Designing a minibinder against a Balneolaceae Ni/Fe hydrogenase

The binder covers a largely hydrophobic surface of a Balneolaceae Ni/Fe hydrogenase, formed by several strands, their neighbouring loops and the end of a helix, with charged residues around the rim. Every structure described here is a model, and every gain, loss or unchanged result is calculated rather than measured.

Target sequence, possibly one domain of the protein: MEKFLLIGVGNSGRADDGLGWLFLDEIKKRYPGIFITEYRYQLQVEDAELISHYDSVLFIDATQEKIPGGCALRPCESSGSFFYSSHLQSPEAIVYLSEELYGRTPVACTLHICGYEWELGEKPEKTALENLERALQLFHDTFFENAGPAIYKQKTEPVTL

Starting binder, 63 residues: MTELEKNNMMIAFDKRKVREWRALYEEYVKSKHPDAQDAKDTLHNYKLFLGFRLHYRDWLLSQ

Computed backbone of the complex, before any changes:
Amino acid sequence: MEKFLLIGVGNSGRADDGLGWLFLDEIKKRYPGIFITEYRYQLQVEDAELISHYDSVLFIDATQEKIPGGCALRPCESSGSFFYSSHLQSPEAIVYLSEELYGRTPVACTLHICGYEWELGEKPEKTALENLERALQLFHDTFFENAGPAIYKQKTEPVTL
Amino acid sequence: MTELEKNNMMIAFDKRKVREWRALYEEYVKSKHPDAQDAKDTLHNYKLFLGFRLHYRDWLLSQ
Repeated sequence: MEKFLLIGVGNSGRADDGLGWLFLDEIKKRYPGIFITEYRYQLQVEDAELISHYDSVLFIDATQEKIPGGCALRPCESSGSFFYSSHLQSPEAIVYLSEELYGRTPVACTLHICGYEWELGEKPEKTALENLERALQLFHDTFFENAGPAIYKQKTEPVTL
Repeated sequence: MTELEKNNMMIAFDKRKVREWRALYEEYVKSKHPDAQDAKDTLHNYKLFLGFRLHYRDWLLSQ
């Protein structure tokens, strides 16, 4: 049986840093019973063991990066380069540790959702909530509609002269 | 068409794309092609989509 895990990362007490958790809340409402979900404030080394039991993992996290369209689904490649950045808690580091410690690497991607407000005690920003809806629509179109080619076309279409 | 039939068609499509992009990526690595990373990313995305399709199929069959 194939196993697909959704991990929402963030802090709902810090405005748009809660977008990953809000995404999971909506997934559970819209697709009851389909997905295994995990909520995290931040990824920990112990999560490398967790993900080693799954064939596929989708991380959902807010980003300060400005992405056209407000969100993006991107590959999450195993990376040992965390030694230079001290970011031992990145999805890429956790995927790396999953292979190194448990001999198994899931296929992993991160769904990035653009956020703008990060203050403790603040509510999610209006544009960030619009990006959340765009991320939910992207997820739906990608996984439940016959719209997979649309995502692939966006990524791979050459410019025609 | 049922949800299961639709999902099975998508499984077949994603399996074909994984096979095609794996072959292209391997060729690009061998030739040091500048688009090797784009091919790797595309292959990775199709693997994720296939993983979802297989998960959803198992869920549909369990209903």

The binder's second helix makes most of the contact. Its Leu48 and Phe52 lie against target Phe4 and Phe143, and its far end reaches target Ile34. From the first helix, binder Lys6 and Met10 meet target residues 144 to 146. Each variant is made from the running best and compared with it.

The swap D38E, in the second helix, leaves computed binding about the same. Binder Asp38 only grazes target Lys155, and the longer glutamate finds no steady partner, which suggests that this edge position contributes little. The starting design remains the running best.

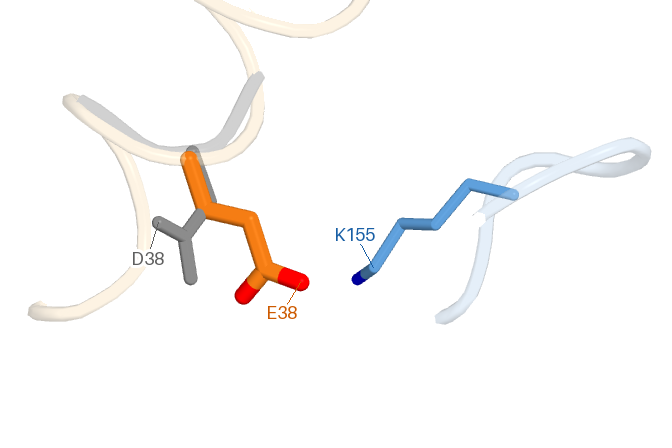
D38E near target Lys155, with the old side chain in gray, the new one in orange and target residues in blue. Dashes in these pictures mark polar contacts in a single prediction; the text counts only contacts that most of the models share.

Together, H55Y and W59Y are predicted to strengthen binding. Binder His55 packs against target Phe4 and hydrogen-bonds to the backbones of Glu2 and Ile34. Tyr55 keeps the Ile34 bond and lies along Glu2, Lys3 and Phe4. Binder Tyr59 covers target Gly33 and Ile34 as tryptophan does, without its bond to the Gly33 backbone. Broader packing at position 55 may outweigh the lost bonds, but neither swap can be credited alone. Both are carried forward.

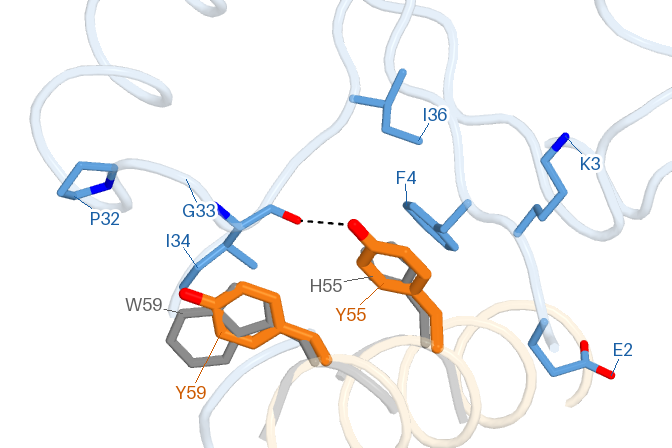
H55Y and W59Y with target Glu2, Lys3, Phe4, Gly33 and Ile34.

With N45E, midway along the second helix, computed binding goes up. Binder Asn45 touches target Pro75 and Tyr152 and hydrogen-bonds to the latter. Glutamate instead packs against Pro75 and Pro149 and forms a salt bridge with Lys153, while binder Phe13, Lys40 and Phe49 gain contacts. The longer reach and complementary charge plausibly help. Glu45 joins the running best.

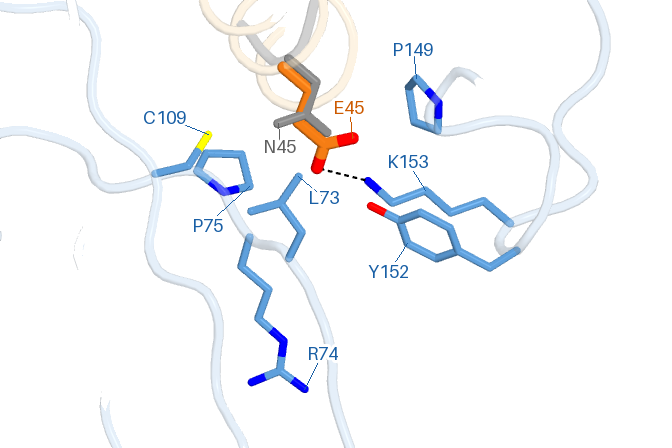
N45E among target Pro75, Pro149, Tyr152 and Lys153.

D14Y, in the first helix, is predicted to weaken binding. Binder Asp14 just brushes target Asn146, and tyrosine does no more against Thr142. Meanwhile binder Lys6 loses its bonds to the target and Phe13 leaves Asn146. The bulky ring may unsettle the first helix while adding little of its own, and it is dropped.

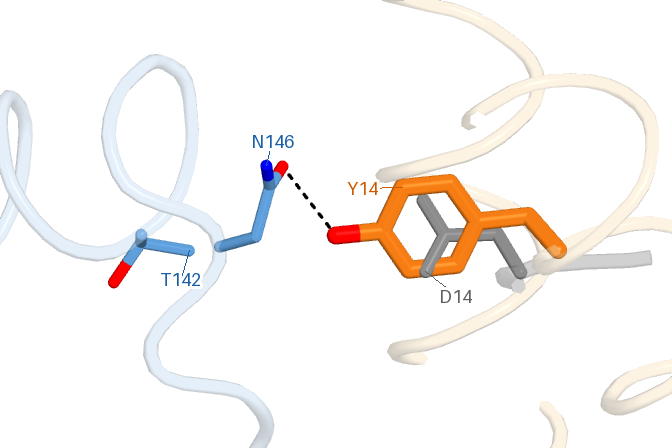
D14Y near target Thr142 and Asn146.

Computed binding falls sharply with K6F. Binder Lys6 forms a salt bridge with target Glu145 and a hydrogen bond to the Phe144 backbone, neither of which a phenyl ring can supply. The variant has no reliably placed complex, so that explanation rests on the old contacts. Lysine stays.

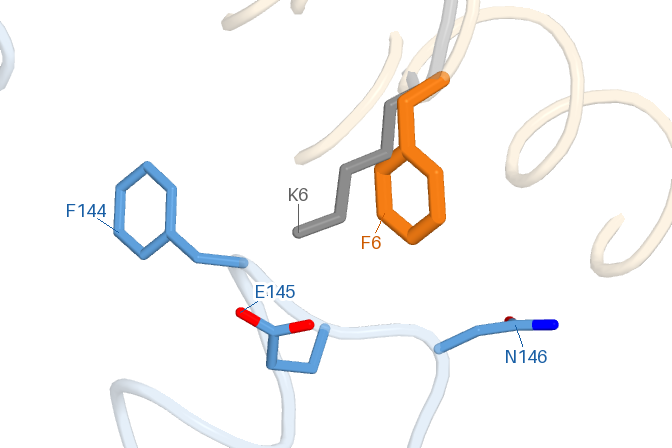
K6F, laid onto the earlier design's pose, with target Phe144, Glu145 and Asn146.

K6M is also predicted to weaken binding greatly. Methionine is long and flexible like lysine, yet holds no steady target contact, and binder Phe13 and Tyr59 each lose one too. The two swaps suggest that the charged amine is what suits this spot, so Lys6 is kept.

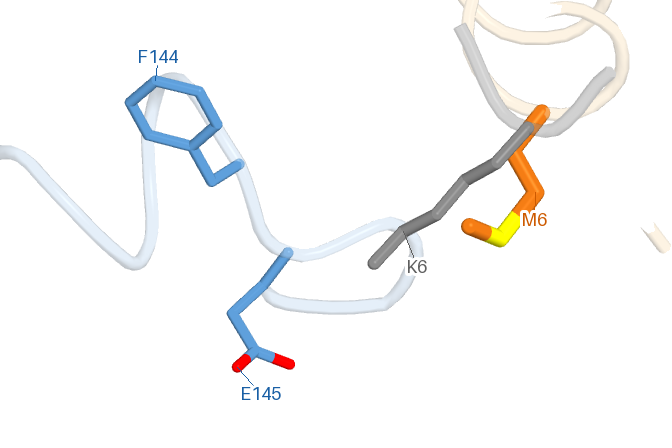
K6M beside target Phe144 and Glu145.

For Y56H, late in the second helix, computed binding goes far down. Binder Tyr56 packs against target Ile34 and Phe144, and a smaller, more polar ring probably covers this hydrophobic pair less well. The model cannot place the variant with confidence, and Tyr56 remains.

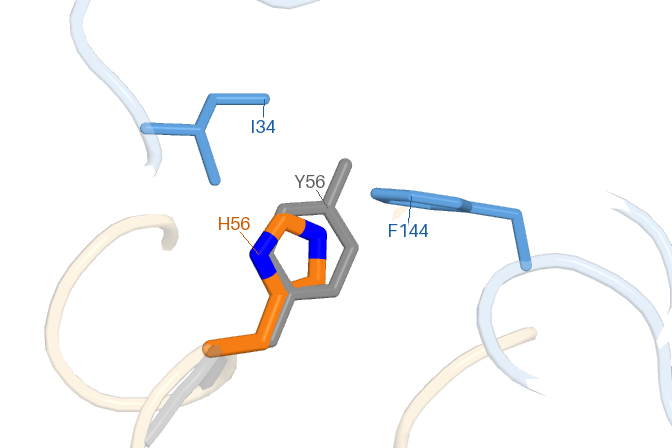
Y56H, laid onto the earlier design's pose, with target Ile34 and Phe144.

F49L makes little difference to computed binding. Binder Phe49 touches target Leu73, Thr142, Phe143, Gly148 and Pro149, whereas leucine keeps only Thr142 and Phe143. A smaller hydrophobic group appears sufficient, though it offers no gain and is not adopted.

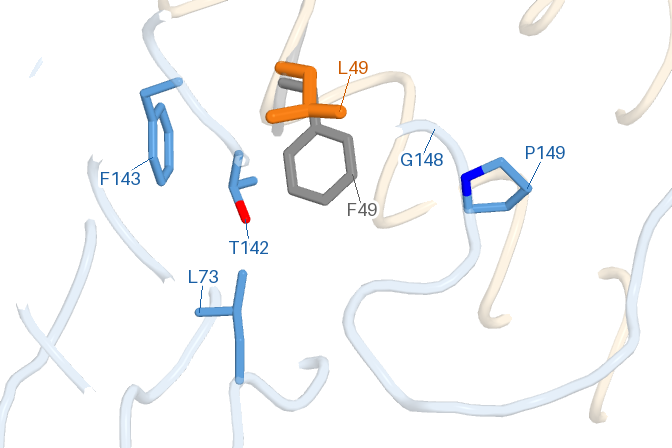
F49L with target Leu73, Thr142, Phe143, Gly148 and Pro149.

Computed binding also holds level with Y46V. Binder Tyr46 rests on target Pro149, while valine rests on Tyr152, and binder Lys40, Glu45 and Phe49 each shed a contact. The position seems not to need a ring. The running best is unchanged.

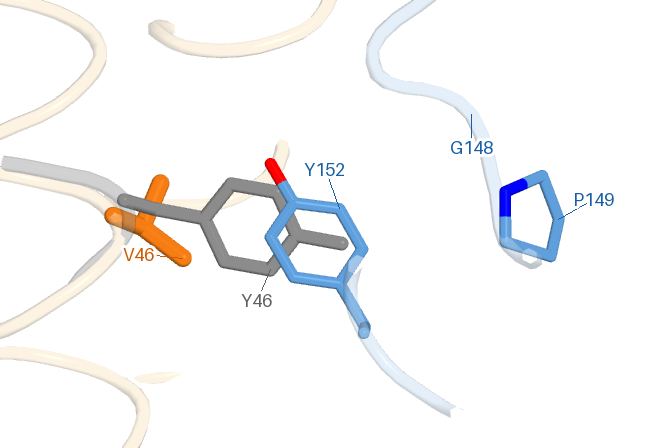
Y46V near target Pro149 and Tyr152.

Y55E sends computed binding steeply down. It removes the binder ring that spans target Glu2, Lys3 and Phe4 and puts a negative charge where it could be repelled by Glu2. This is an inference, since no dependable pose emerges. The swap is discarded.

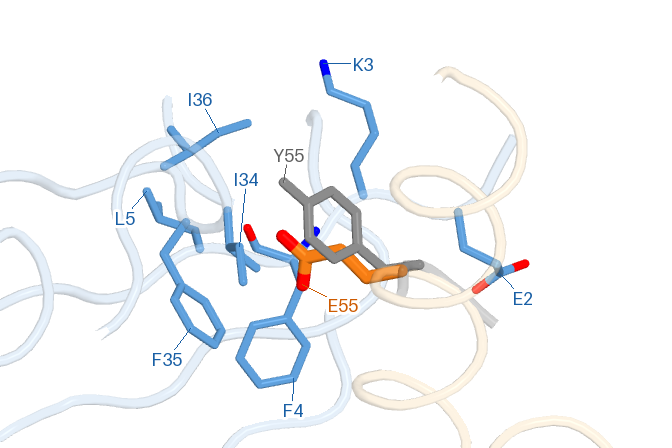
Y55E, laid onto the earlier design's pose, with target Glu2, Lys3, Phe4 and Ile34.

The opposite charge, Y55R, is predicted to weaken binding severely as well. Arginine keeps target Phe4 and hydrogen-bonds to the Gly33 and Ile34 backbones, but gives up the packing on Glu2 and Lys3. Binder Lys6 and Phe13 also lose their hold. In this setting, an extra backbone bond apparently cannot make up for those losses, and Tyr55 stays.

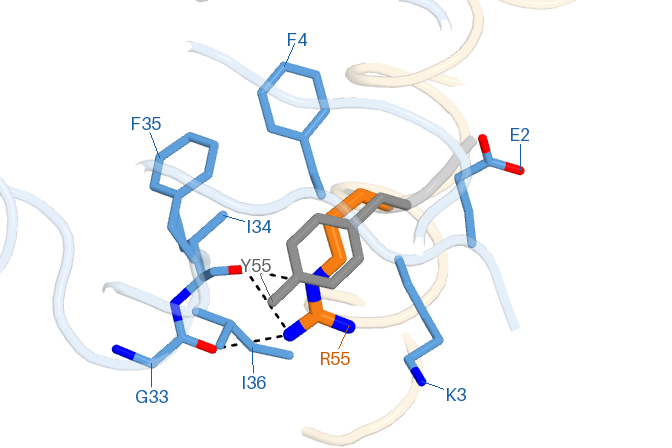
Y55R with target Glu2, Lys3, Phe4, Gly33 and Ile34.

When F13W and F49D are combined, computed binding drops heavily and the binder docks differently. Binder Phe13 originally touches target Asn146, and Phe49 the patch around Phe143. Now Trp13 meets target Tyr41, Gln42 and Gln44, while Asp49 hydrogen-bonds to Asn11 and Tyr41 and pairs with Arg14. A charge may be unwelcome on the original hydrophobic patch, but the effects cannot be separated. Neither swap is kept.

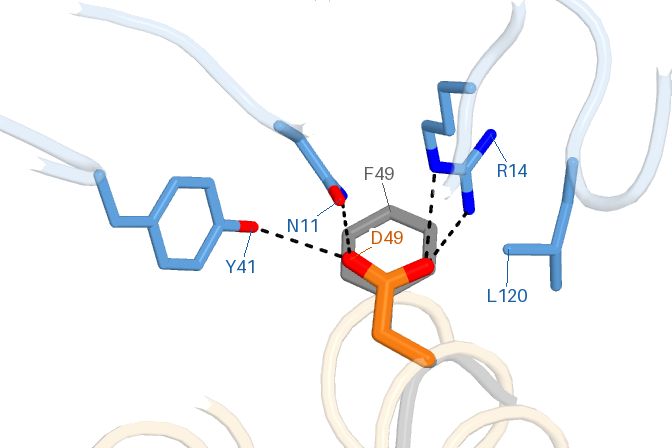
F49D, with the old binder laid onto the new pose, near target Asn11, Arg14 and Tyr41.

R53E with Y59W is predicted to weaken binding by a wide margin, leaving no trustworthy pose. Binder Arg53 packs against target Phe143 and donates hydrogen bonds to the backbones of Thr142 and Phe143, at a helix end where exposed carbonyls should disfavor glutamate. Y59W restores the starting residue over target Gly33 and Ile34, so R53E is the likelier cause, though it is not tested alone. Both are dropped.

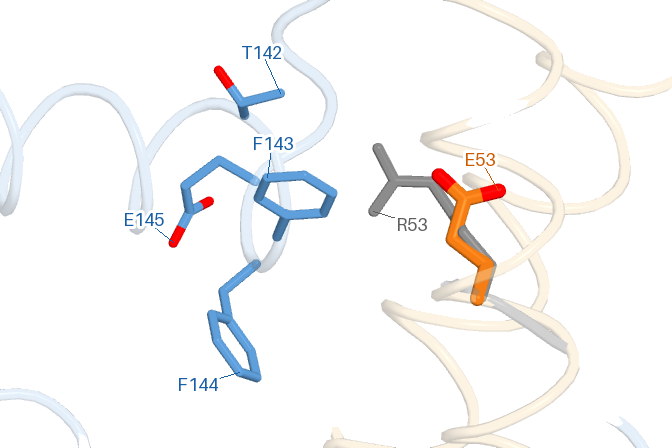
R53E, laid onto the earlier design's pose, with target residues Thr142 to Glu145.

Pairing T42N with Y55R leaves computed binding roughly unchanged. Binder Thr42 hydrogen-bonds to target Lys155, whereas asparagine merely skims Lys153. Arg55 makes the same contacts as before, and binder Lys6 and Phe13 again let go. Here, however, the pose shifts, bringing binder His44 onto target Tyr152 and Glu45 onto Ala150 and the Ile151 backbone. T42N thus seems to offset the cost of Y55R, perhaps through these new contacts. The running best stands.

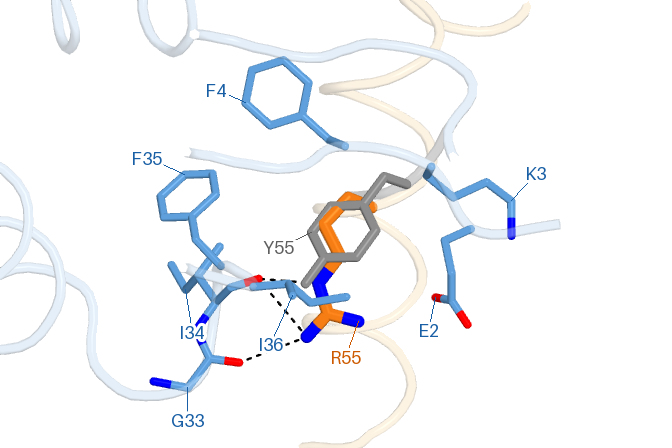
Y55R, in the variant that also carries T42N, with target Phe4, Gly33 and Ile34.

F13A with Y59M has no appreciable effect on computed binding. Binder Ala13 hardly reaches target Asn146, on which phenylalanine packs, and Met59 keeps Ile34 but not Gly33. Neither ring appears essential, although the pair is not carried forward.

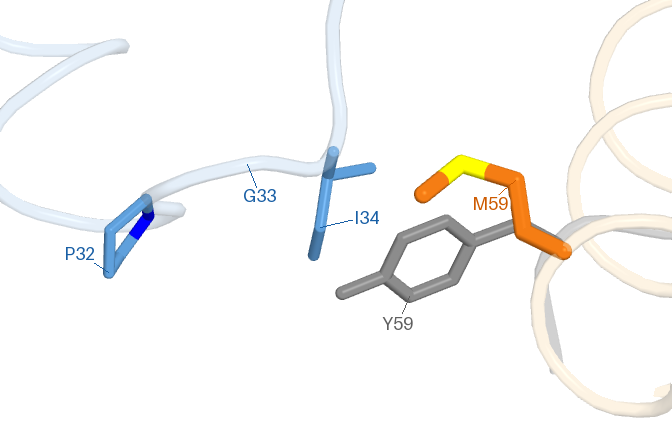
Y59M, in the variant that also carries F13A, with target Gly33 and Ile34.

E45Y is predicted to strengthen binding. Binder position 45 gives up its salt bridge to target Lys153 but keeps Pro75 and Pro149, adds packing on Leu73, Arg74, Cys109 and Tyr152, and hydrogen-bonds to the Leu73 backbone. Binder Phe49 loses Leu73 and Phe143, and Phe13 loses Asn146. Filling this mostly nonpolar site with a ring that can also bond to the backbone seems worth more than the charge pair. The variant becomes the running best.

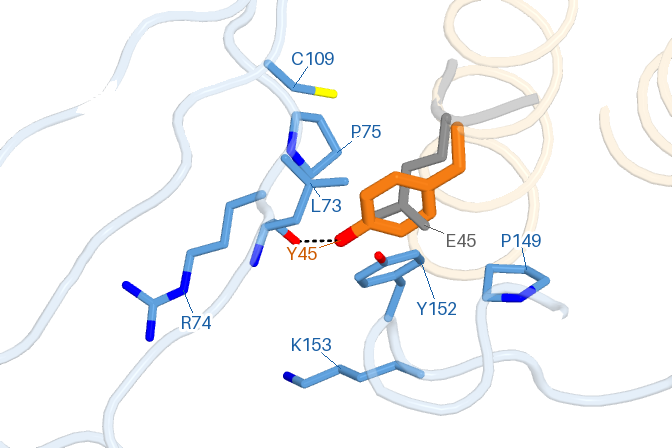
E45Y among target Leu73, Arg74, Pro75, Cys109, Pro149, Tyr152 and Lys153.

The best design overall carries N45Y, H55Y and W59Y relative to the start. Its computed binding is far stronger, and its interface is modelled with confidence.

Final binder: MTELEKNNMMIAFDKRKVREWRALYEEYVKSKHPDAQDAKDTLHYYKLFLGFRLYYRDYLLSQ

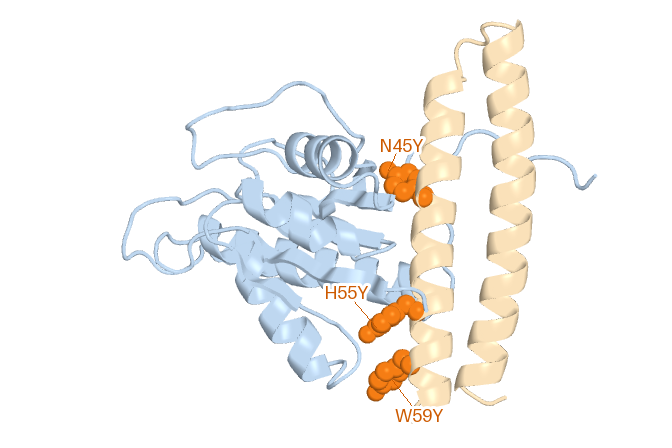
The final complex, with the target in pale blue, the binder in pale orange and side chains that differ from the start as orange spheres.

On this target, the predictions favor a hydrophobic helix face with large aromatic residues: binder Tyr45 between target Leu73, Pro75 and Tyr152, Tyr55 along Glu2 to Phe4, and Tyr56 on Ile34 and Phe144. Binder Leu48 and Phe52 form the centre against target Phe4 and Phe143, though neither is varied. Positively charged donors suit the target's helix end, with binder Lys6 at Glu145 and the Phe144 backbone, and probably Arg53 at the Thr142 and Phe143 backbones. Binder positions 38, 46 and 49 tolerate the conservative or smaller hydrophobic swaps tried, as do 13 and 59 together. The predictions argue against nonpolar residues at 6, tyrosine at 14, histidine at 56 and a charge introduced alone at 55, and less certainly against acids at 49 and 53.